# Side-chain swaps in a minibinder against an X8 domain

Target, an X8 domain from Pentapetalae: MLKDNNEVKTWCIAKPSSNETALSNNLQYACDNEMVDCGILEEGNACFCPNTLINHASIAMNLYYQANGHNYWDCDFMKSGLITISDPSYGDCKY

Starting minibinder, 87 residues: GKLSKKEIIKMLLKAFKNRLEDMVRVVKENPEAFLKEGEDLEALFKRLFRKMEKQLEKHFKAKGLSISEGEDTLKEMKKEYLKEFLQ

A model of the two together, with the target as the first chain:
């Protein structure tokens, strides 16, 4: 029996082993969704840096996951997503 | 400009359909990971569909719309994807 009944927030991040094709597809899929605003990934905004595909894809995947209610299938991304209970936010970038 | 009310409804429903396809694909690979005690596959699908509908309702509300605007389409999706889920 779980001792901890508190709701634990979860995030979706890209698996470190994801290849560039998967990351590019994930970024496009998540951001080509009117329920998700990927503007935070634009240059000058909080989540732009580091300017790497894995950073941008990971944040986009999480925006999609958060917007859709934290369902397991919303972080699958053809098995390239990883659900974490550790807040992956950094600097001014809030996942 | 801005998208019309009807265009926004179509986009919300299309996005929901894509997510529903993802749910069916992922859950069918290992339904046991999602089943609650006493559930059959039909009950599992209906529970997950309702959970997804509740989130869709939030998106409708965020756009100033009611989920009733998509009621007929959602009923059709539910029937179609339940069939696929049970195959």
């Amino acid at each position: 029996m779980l001792k901890d009944n508190n709701e634990v927030k979860t995030w979706c991040i890209a698996k470190p082993s994801s290849n560039e094709t998967a990351l590019s597809n994930n970024l496009q899929y998540a951001c080509d969704n009117e329920m998700v605003d990927c503007g935070i990934l634009e240059e000058g905004n909080a989540c732009f840096c580091p300017n790497t595909l894995i950073n941008h894809a990971s944040i986009a995947m999480n925006l999609y996951y958060q917007a859709n209610g934290h369902n397991y299938w919303d972080c699958d991304f053809m098995k390239s997503g990883l659900i974490t209970i550790s807040d992956p936010s950094y600097g001014d970038c809030k996942y | 400009g801005k998208l019309s009310k009807k265009e926004i409804i179509k986009m919300l429903l299309k996005a929901f359909k894509n997510r529903l396809e993802d749910m069916v694909r992922v859950v069918k690979e290992n339904p046991e990971a999602f089943l609650k005690e006493g559930e059959d596959l039909e009950a599992l699908f209906k529970r997950l569909f309702r959970k997804m509908e509740k989130q869709l309702e939030k998106h409708f509300k965020a756009k100033g719309l009611s989920i009733s605007e998509g009621e007929d389409t959602l009923k059709e999706m539910k029937k179609e994807y339940l069939k696929e889920f049970l195959q």

The site on the target ran from a loop bearing Asn33, Glu34 and Met35, past Tyr64 and Asn68, to the aromatic pair Tyr72 and Trp73 and nearby Asp76, Met78 and Lys79. The binder met it with two helices and the loop between them.

Every structure here, and every gain, loss or unchanged result, was a computational estimate rather than a measurement. All swaps were made in the binder, each mutant built from the running best and compared with it.

## Phenylalanine in place of Glu29

Glu29, on the binder's first helix, formed a salt bridge with target Lys79. As far as binding the target went, phenylalanine here was predicted to be detrimental. The ring only grazed Lys79, and binder Arg25 lost its contact with target Met78. Either loss may have contributed, and the swap was dropped.

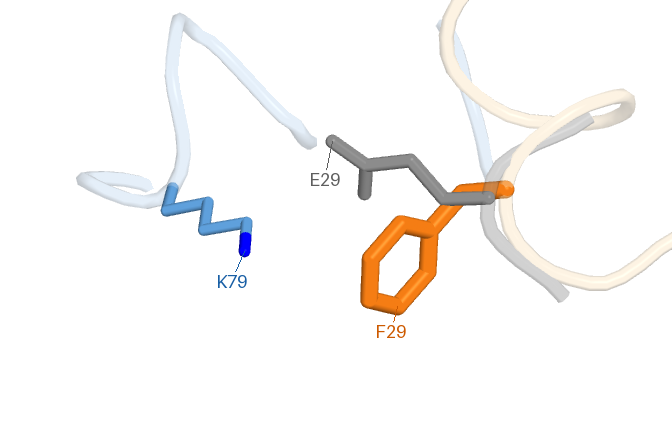
Phenylalanine in place of Glu29 beside target Lys79, with the old side chain gray, the new one orange and the target blue. Dashes in these pictures mark polar contacts in a single prediction; a bond that most other predictions lack is treated as absent in the text.

## Valine in place of Phe34

Phe34, in the binder's connecting loop, lay against target Tyr72 and Trp73. Under the swap to valine, modelled affinity hardly moved. Valine reached only Tyr72, perhaps tolerably because other binder side chains still covered Trp73. The starting design remained the running best.

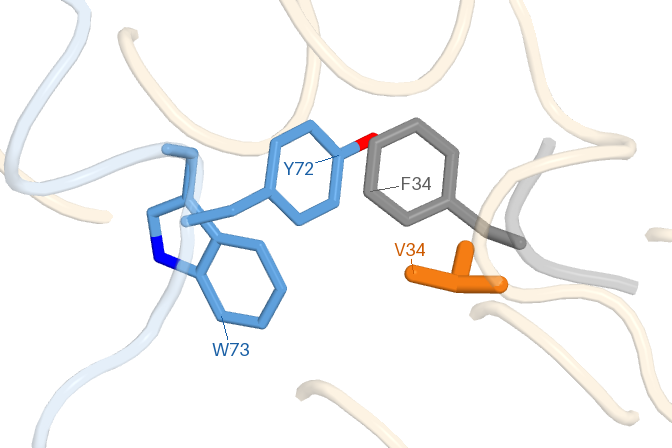
Valine in place of Phe34, with target Tyr72 and Trp73.

## Asparagine in place of Met23, phenylalanine in place of Val26

Both first-helix residues touched target Trp73, and Val26 also met target Tyr72 and Asp76. The prediction for asparagine and phenylalanine at these binder positions: greatly weakened binding. The mutant could not be placed reliably on the target and was discarded. A polar amide and a bulky ring may have spoiled the nonpolar fit around Trp73, though their effects were not separated.

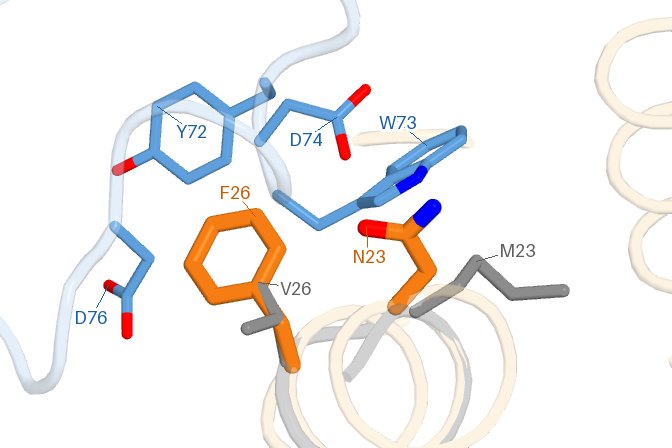
Phenylalanine in place of Val26 and asparagine in place of Met23, overlaid on the earlier pose with target Tyr72, Trp73, Asp74 and Asp76.

## Threonine in place of Arg19, isoleucine in place of Glu29

Arg19, on the first helix, lay against target Tyr64 and Asn68, hydrogen-bonded to the latter's side chain and backbone, and paired with target Asp74. Binder Glu29 paired with target Lys79. In our computational screen, the double swap was predicted to weaken binding severely, and it was not kept. No dependable bound arrangement emerged. Removing both charge pairs may have been responsible, as may adding two β-branched residues to a helix.

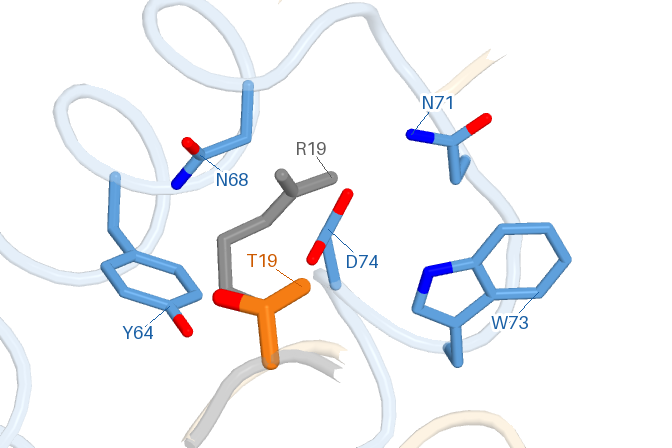
Threonine in place of Arg19, overlaid on the earlier pose with target Tyr64, Asn68 and Asp74.

## Arginine in place of Lys17, glutamine in place of His59

Lys17, on the first helix, had no lasting target contact. His59, on the second, touched target Met35 and Ala67 and hydrogen-bonded to the Ala67 backbone. For predicted binding, this pair of swaps was beneficial, and the mutant became the running best.

Gln59 stayed against Met35 and hydrogen-bonded to target Asn68, while binder Asn18 gained contact with target Tyr29. Arg17 found no steady partner. The new bond between amides was a plausible reason, but neither swap was tested alone.

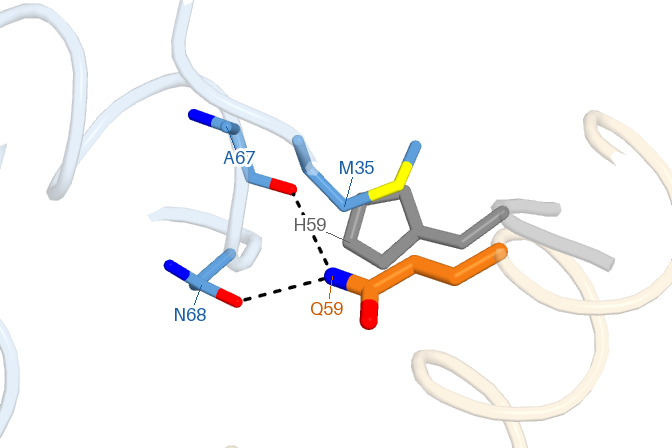
Glutamine in place of His59, with target Met35, Ala67 and Asn68.

## Glutamine in place of Arg25

Arg25, on the first helix, formed a salt bridge with target Asp76 and rested against target Met78. Under the swap to glutamine, computed affinity fell steeply. Gln25 held neither partner, and binder Asn18 parted from target Tyr29. The shorter, neutral side chain probably lacked the reach and charge needed, so arginine stayed.

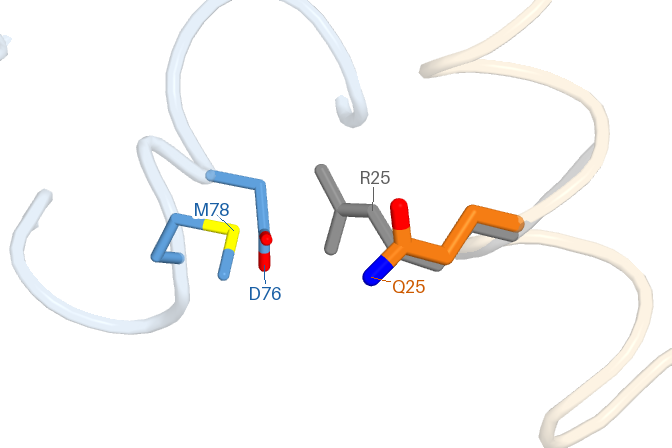
Glutamine in place of Arg25, with target Asp76 and Met78.

## Isoleucine in place of Arg25

The same arginine, partner to target Asp76 and Met78, next gave way to a nonpolar residue. The prediction for isoleucine in the binder: much weaker binding. Ile25 made no stable target contact, and binder Asn18 again lost target Tyr29. A short hydrophobic group apparently could not use Met78 to offset the missing salt bridge. The running best stood.

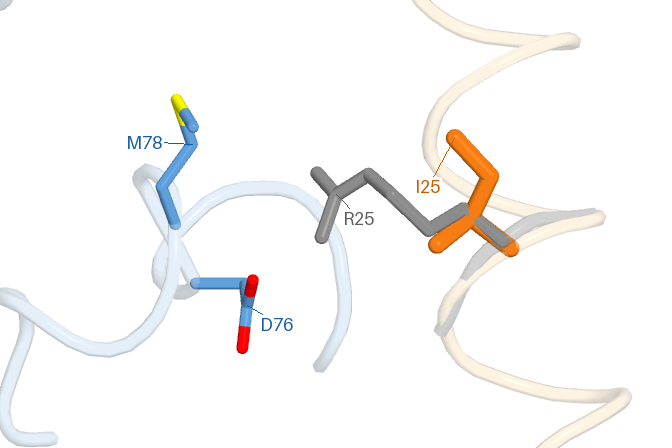
Isoleucine in place of Arg25, with target Asp76 and Met78.

## Arginine in place of Ala15, aspartate in place of Glu29

On the first helix, Ala15 just brushed target Asn33, and Glu29 paired with target Lys79. As far as modelled binding went, these swaps were highly detrimental and were dropped. Arg15 lay against Asn33 and hydrogen-bonded to the backbone of target Asp32, while Asp29 kept the salt bridge. These contacts did not explain the decline.

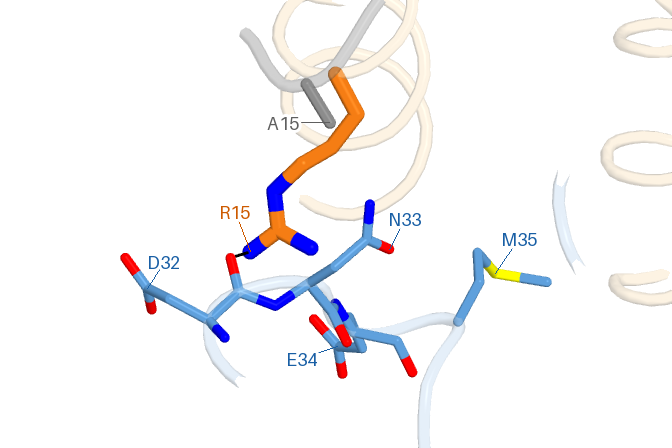
Arginine in place of Ala15, with target Asp32, Asn33, Glu34 and Met35.

## Lysine in place of Gln59

Binder Gln59 touched target Met35 and hydrogen-bonded to target Asn68. With lysine there, predicted affinity moved downward, so glutamine stayed. Lys59 kept both contacts, but binder Lys63 lost its salt bridge with target Glu34. A second positive charge one helical turn away may have displaced Lys63.

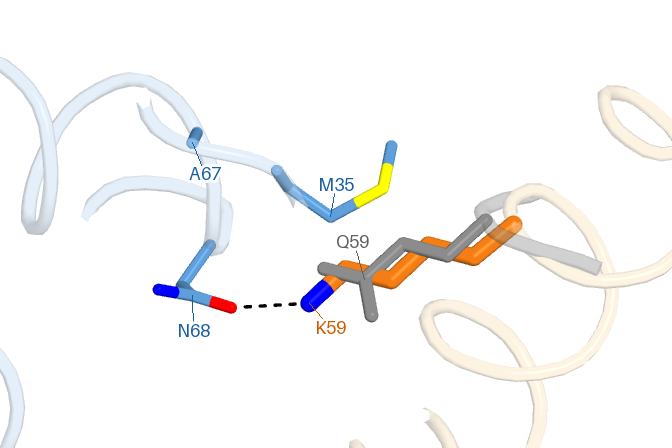
Lysine in place of Gln59, with target Met35, Ala67 and Asn68.

## Lysine in place of Leu3, methionine in place of Ala33

Leu3, in the binder's N-terminal loop, scarcely reached target Glu34. Ala33, in the connecting loop, had no regular target partner. Our screen predicted that the two swaps would strengthen binding, and both were carried forward.

Lys3 formed a salt bridge with Glu34, and Met33 settled against target Tyr72. The charge pair, the flexible nonpolar chain on an aromatic ring, or both could have supplied the gain.

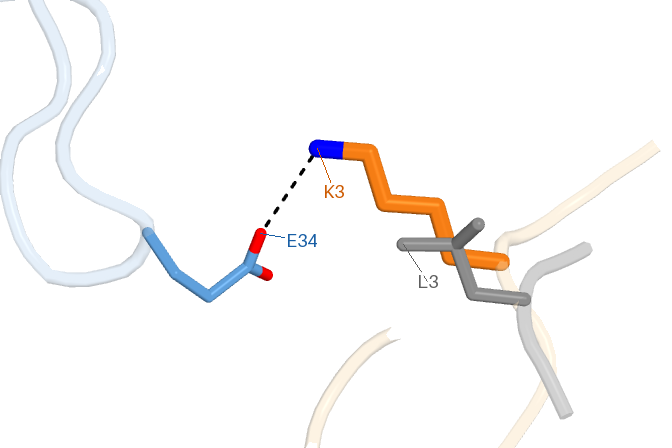
Lysine in place of Leu3, with target Glu34.

## Asparagine in place of Ala15

Binder Ala15 still made only glancing contact with target Asn33. The prediction for asparagine at this position: stronger binding. This mutant became the running best.

Asn15 lay against Asn33 and hydrogen-bonded to the backbones of target Asp32 and Glu34, while binder Ile8 gained contact with Glu34. A compact amide, able to donate and accept hydrogen bonds, likely suited this stretch of backbone. Arginine had made some of the same contacts, but its accompanying swap prevented a direct comparison.

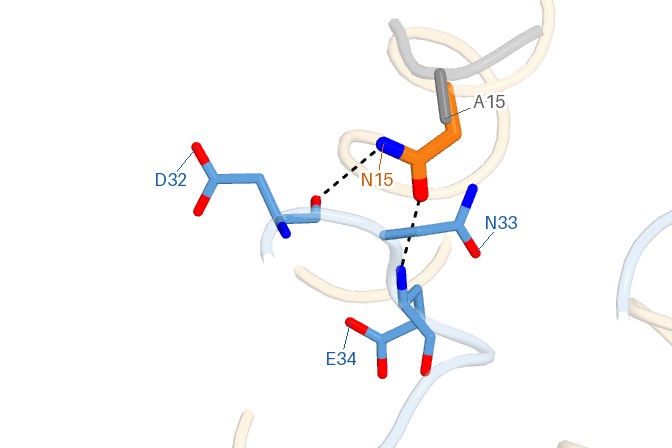
Asparagine in place of Ala15, with target Asp32, Asn33 and Glu34.

## Isoleucine in place of Arg19

Binder Arg19 touched target Tyr64 and Asn68, with hydrogen bonds to Asn68 and a salt bridge to target Asp74. In our screen, isoleucine was predicted to leave binding about unchanged, and it was not adopted.

Ile19 kept the packing without the polar bonds. Binder Gln55 shifted from target Asn71 to Ala67, Asn68 and Gly69, and binder Asn15 lost its bond to target Asp32. Packing may have mattered more than charge at position 19, or the shift of Gln55 may have compensated.

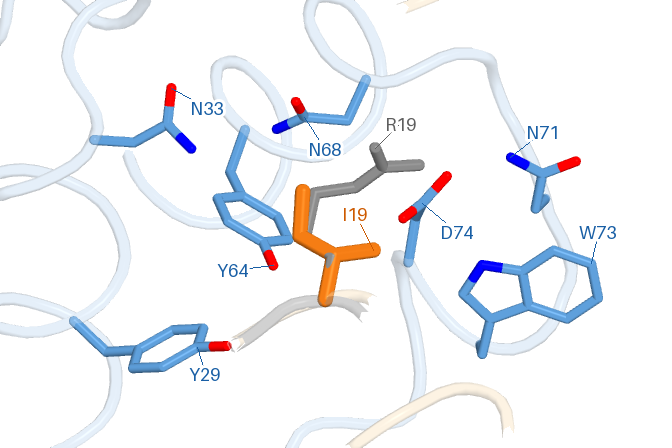
Isoleucine in place of Arg19, with target residues including Tyr64, Asn68, Asn71 and Asp74.

## Phenylalanine in place of Glu29, on a later background

Binder Glu29 still paired with target Lys79 when this swap recurred. For predicted binding, phenylalanine was this time roughly neutral, and glutamate stayed. The ring again only skimmed Lys79, but binder Arg25 now kept target Met78. That difference might explain the milder result, and it suggested that the bridge to Lys79 was dispensable in this background.

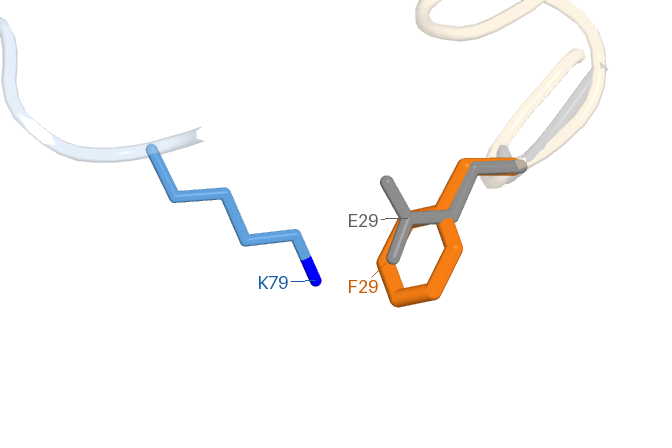
Phenylalanine in place of Glu29, with target Lys79.

## Tyrosine in place of Arg19, histidine in place of Gln59

Binder Arg19 engaged target Tyr64, Asn68 and Asp74. Binder Gln59 touched target Met35 and by now hydrogen-bonded to the target's Ala67 backbone as well as Asn68. Under the two swaps, computed affinity declined, and neither was kept.

Tyr19 hydrogen-bonded to target Asn33 and the Tyr64 backbone, and touched Met35, Tyr64, Asn68 and Asp74. His59 kept Met35 and Ala67. Elsewhere, binder Asp22 bonded to Tyr64, binder Gln55 traded target Asn71 for Asn68, and binder Ile8 left target Glu34. The new contacts may not have repaid the lost Asp74 salt bridge and Asn68 hydrogen bonds, though neither swap could be blamed alone.

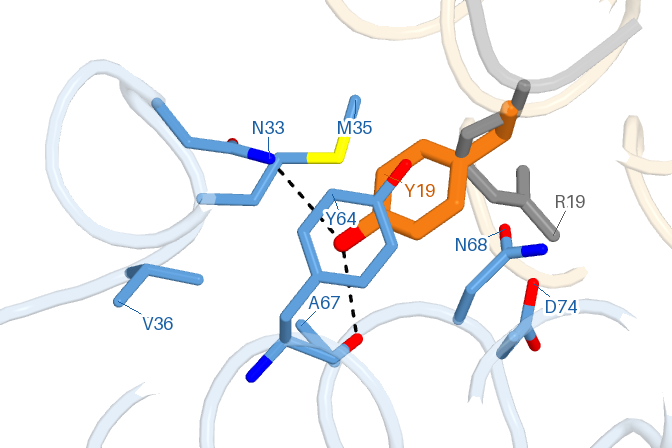
Tyrosine in place of Arg19, with target residues including Asn33, Met35, Tyr64, Asn68 and Asp74.

## Leucine in place of Arg25, tryptophan in place of Leu48

Binder Arg25 held target Asp76 and Met78, while Leu48, on the second helix, rested against target Trp73. The prediction for leucine and tryptophan together: far weaker binding. The running best stood.

Leu25 had no persistent target contact. Trp48 still touched Trp73, but binder Phe34 no longer did. The result matched the earlier losses of Arg25, although crowding by the larger ring may have added to it.

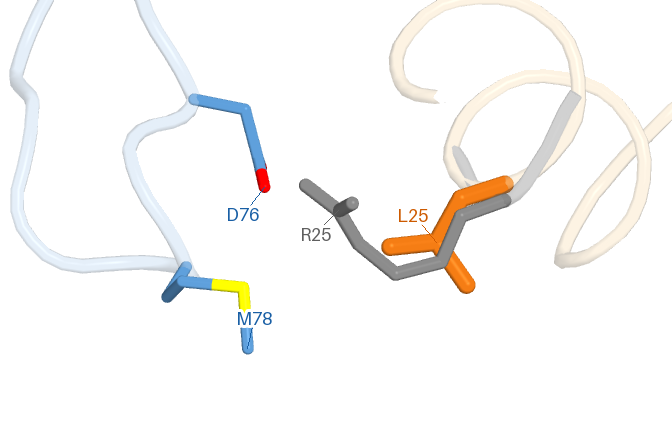
Leucine in place of Arg25, with target Asp76 and Met78.

## Glutamate in place of Phe34, tyrosine in place of Lys63

Binder Phe34 lay against target Tyr72 and Trp73. Lys63, on the second helix, touched target Glu34 and Met35 and formed a salt bridge with the former. Our screen predicted that these swaps would weaken binding sharply, and they were dropped.

The binder's new glutamate touched only Tyr72, while Tyr63 contacted and hydrogen-bonded to target Glu34. Binder Ile8, Asn15 and Met33 lost their contacts with target Glu34, Asp32 and Tyr72, respectively. A charge beside the aromatic pair and a lost salt bridge could each have contributed.

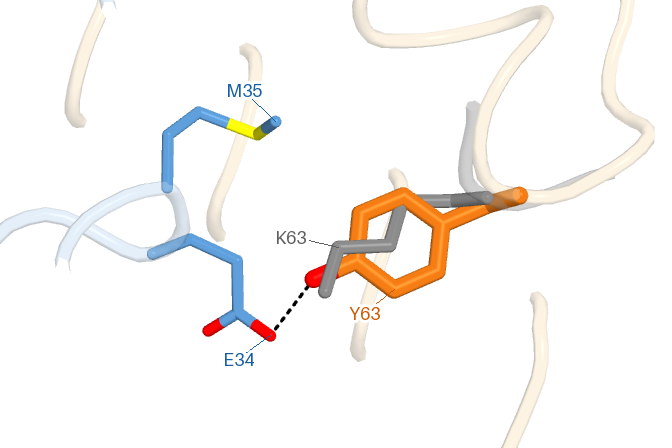
Tyrosine in place of Lys63, with target Glu34 and Met35.

## The overall best design

Final sequence: GKKSKKEIIKMLLKNFRNRLEDMVRVVKENPEMFLKEGEDLEALFKRLFRKMEKQLEKQFKAKGLSISEGEDTLKEMKKEYLKEFLQ

The best design carried lysine in place of Leu3, asparagine in place of Ala15, arginine in place of Lys17, methionine in place of Ala33 and glutamine in place of His59. It was predicted to bind far better than the start, with a confidently modelled interface.

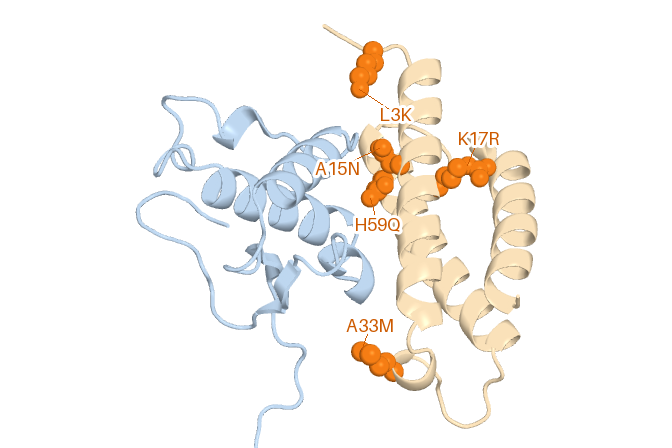
The whole final complex, with the target pale blue, the binder pale orange and side chains that differ from the start as orange spheres.

## What this target wants from a binder

The predictions most clearly favored arginine at binder position 25, long and positive enough to engage target Asp76 and Met78. They also favored nonpolar cover for target Tyr72 and Trp73, supplied by binder Met23, Val26, Val27, Met33, Phe34, Leu48 and Met52, although only position 34 was varied alone.

Around target Asp32 to Met35, they favored a small amide at binder position 15 for backbone hydrogen bonds. The best design also offered target Glu34 lysines at binder positions 3 and 63, and offered target Asn68 a neutral amide at 59. Binder position 19 accepted arginine or isoleucine against target Tyr64 and Asn68, while the value of glutamate at 29 depended on the background.

The predictions argued against shorter, uncharged residues at binder position 25 and lysine at 59. Less certainly, since the evidence came from paired swaps, they disfavored polar, charged or oversized replacements around the target's aromatic pair.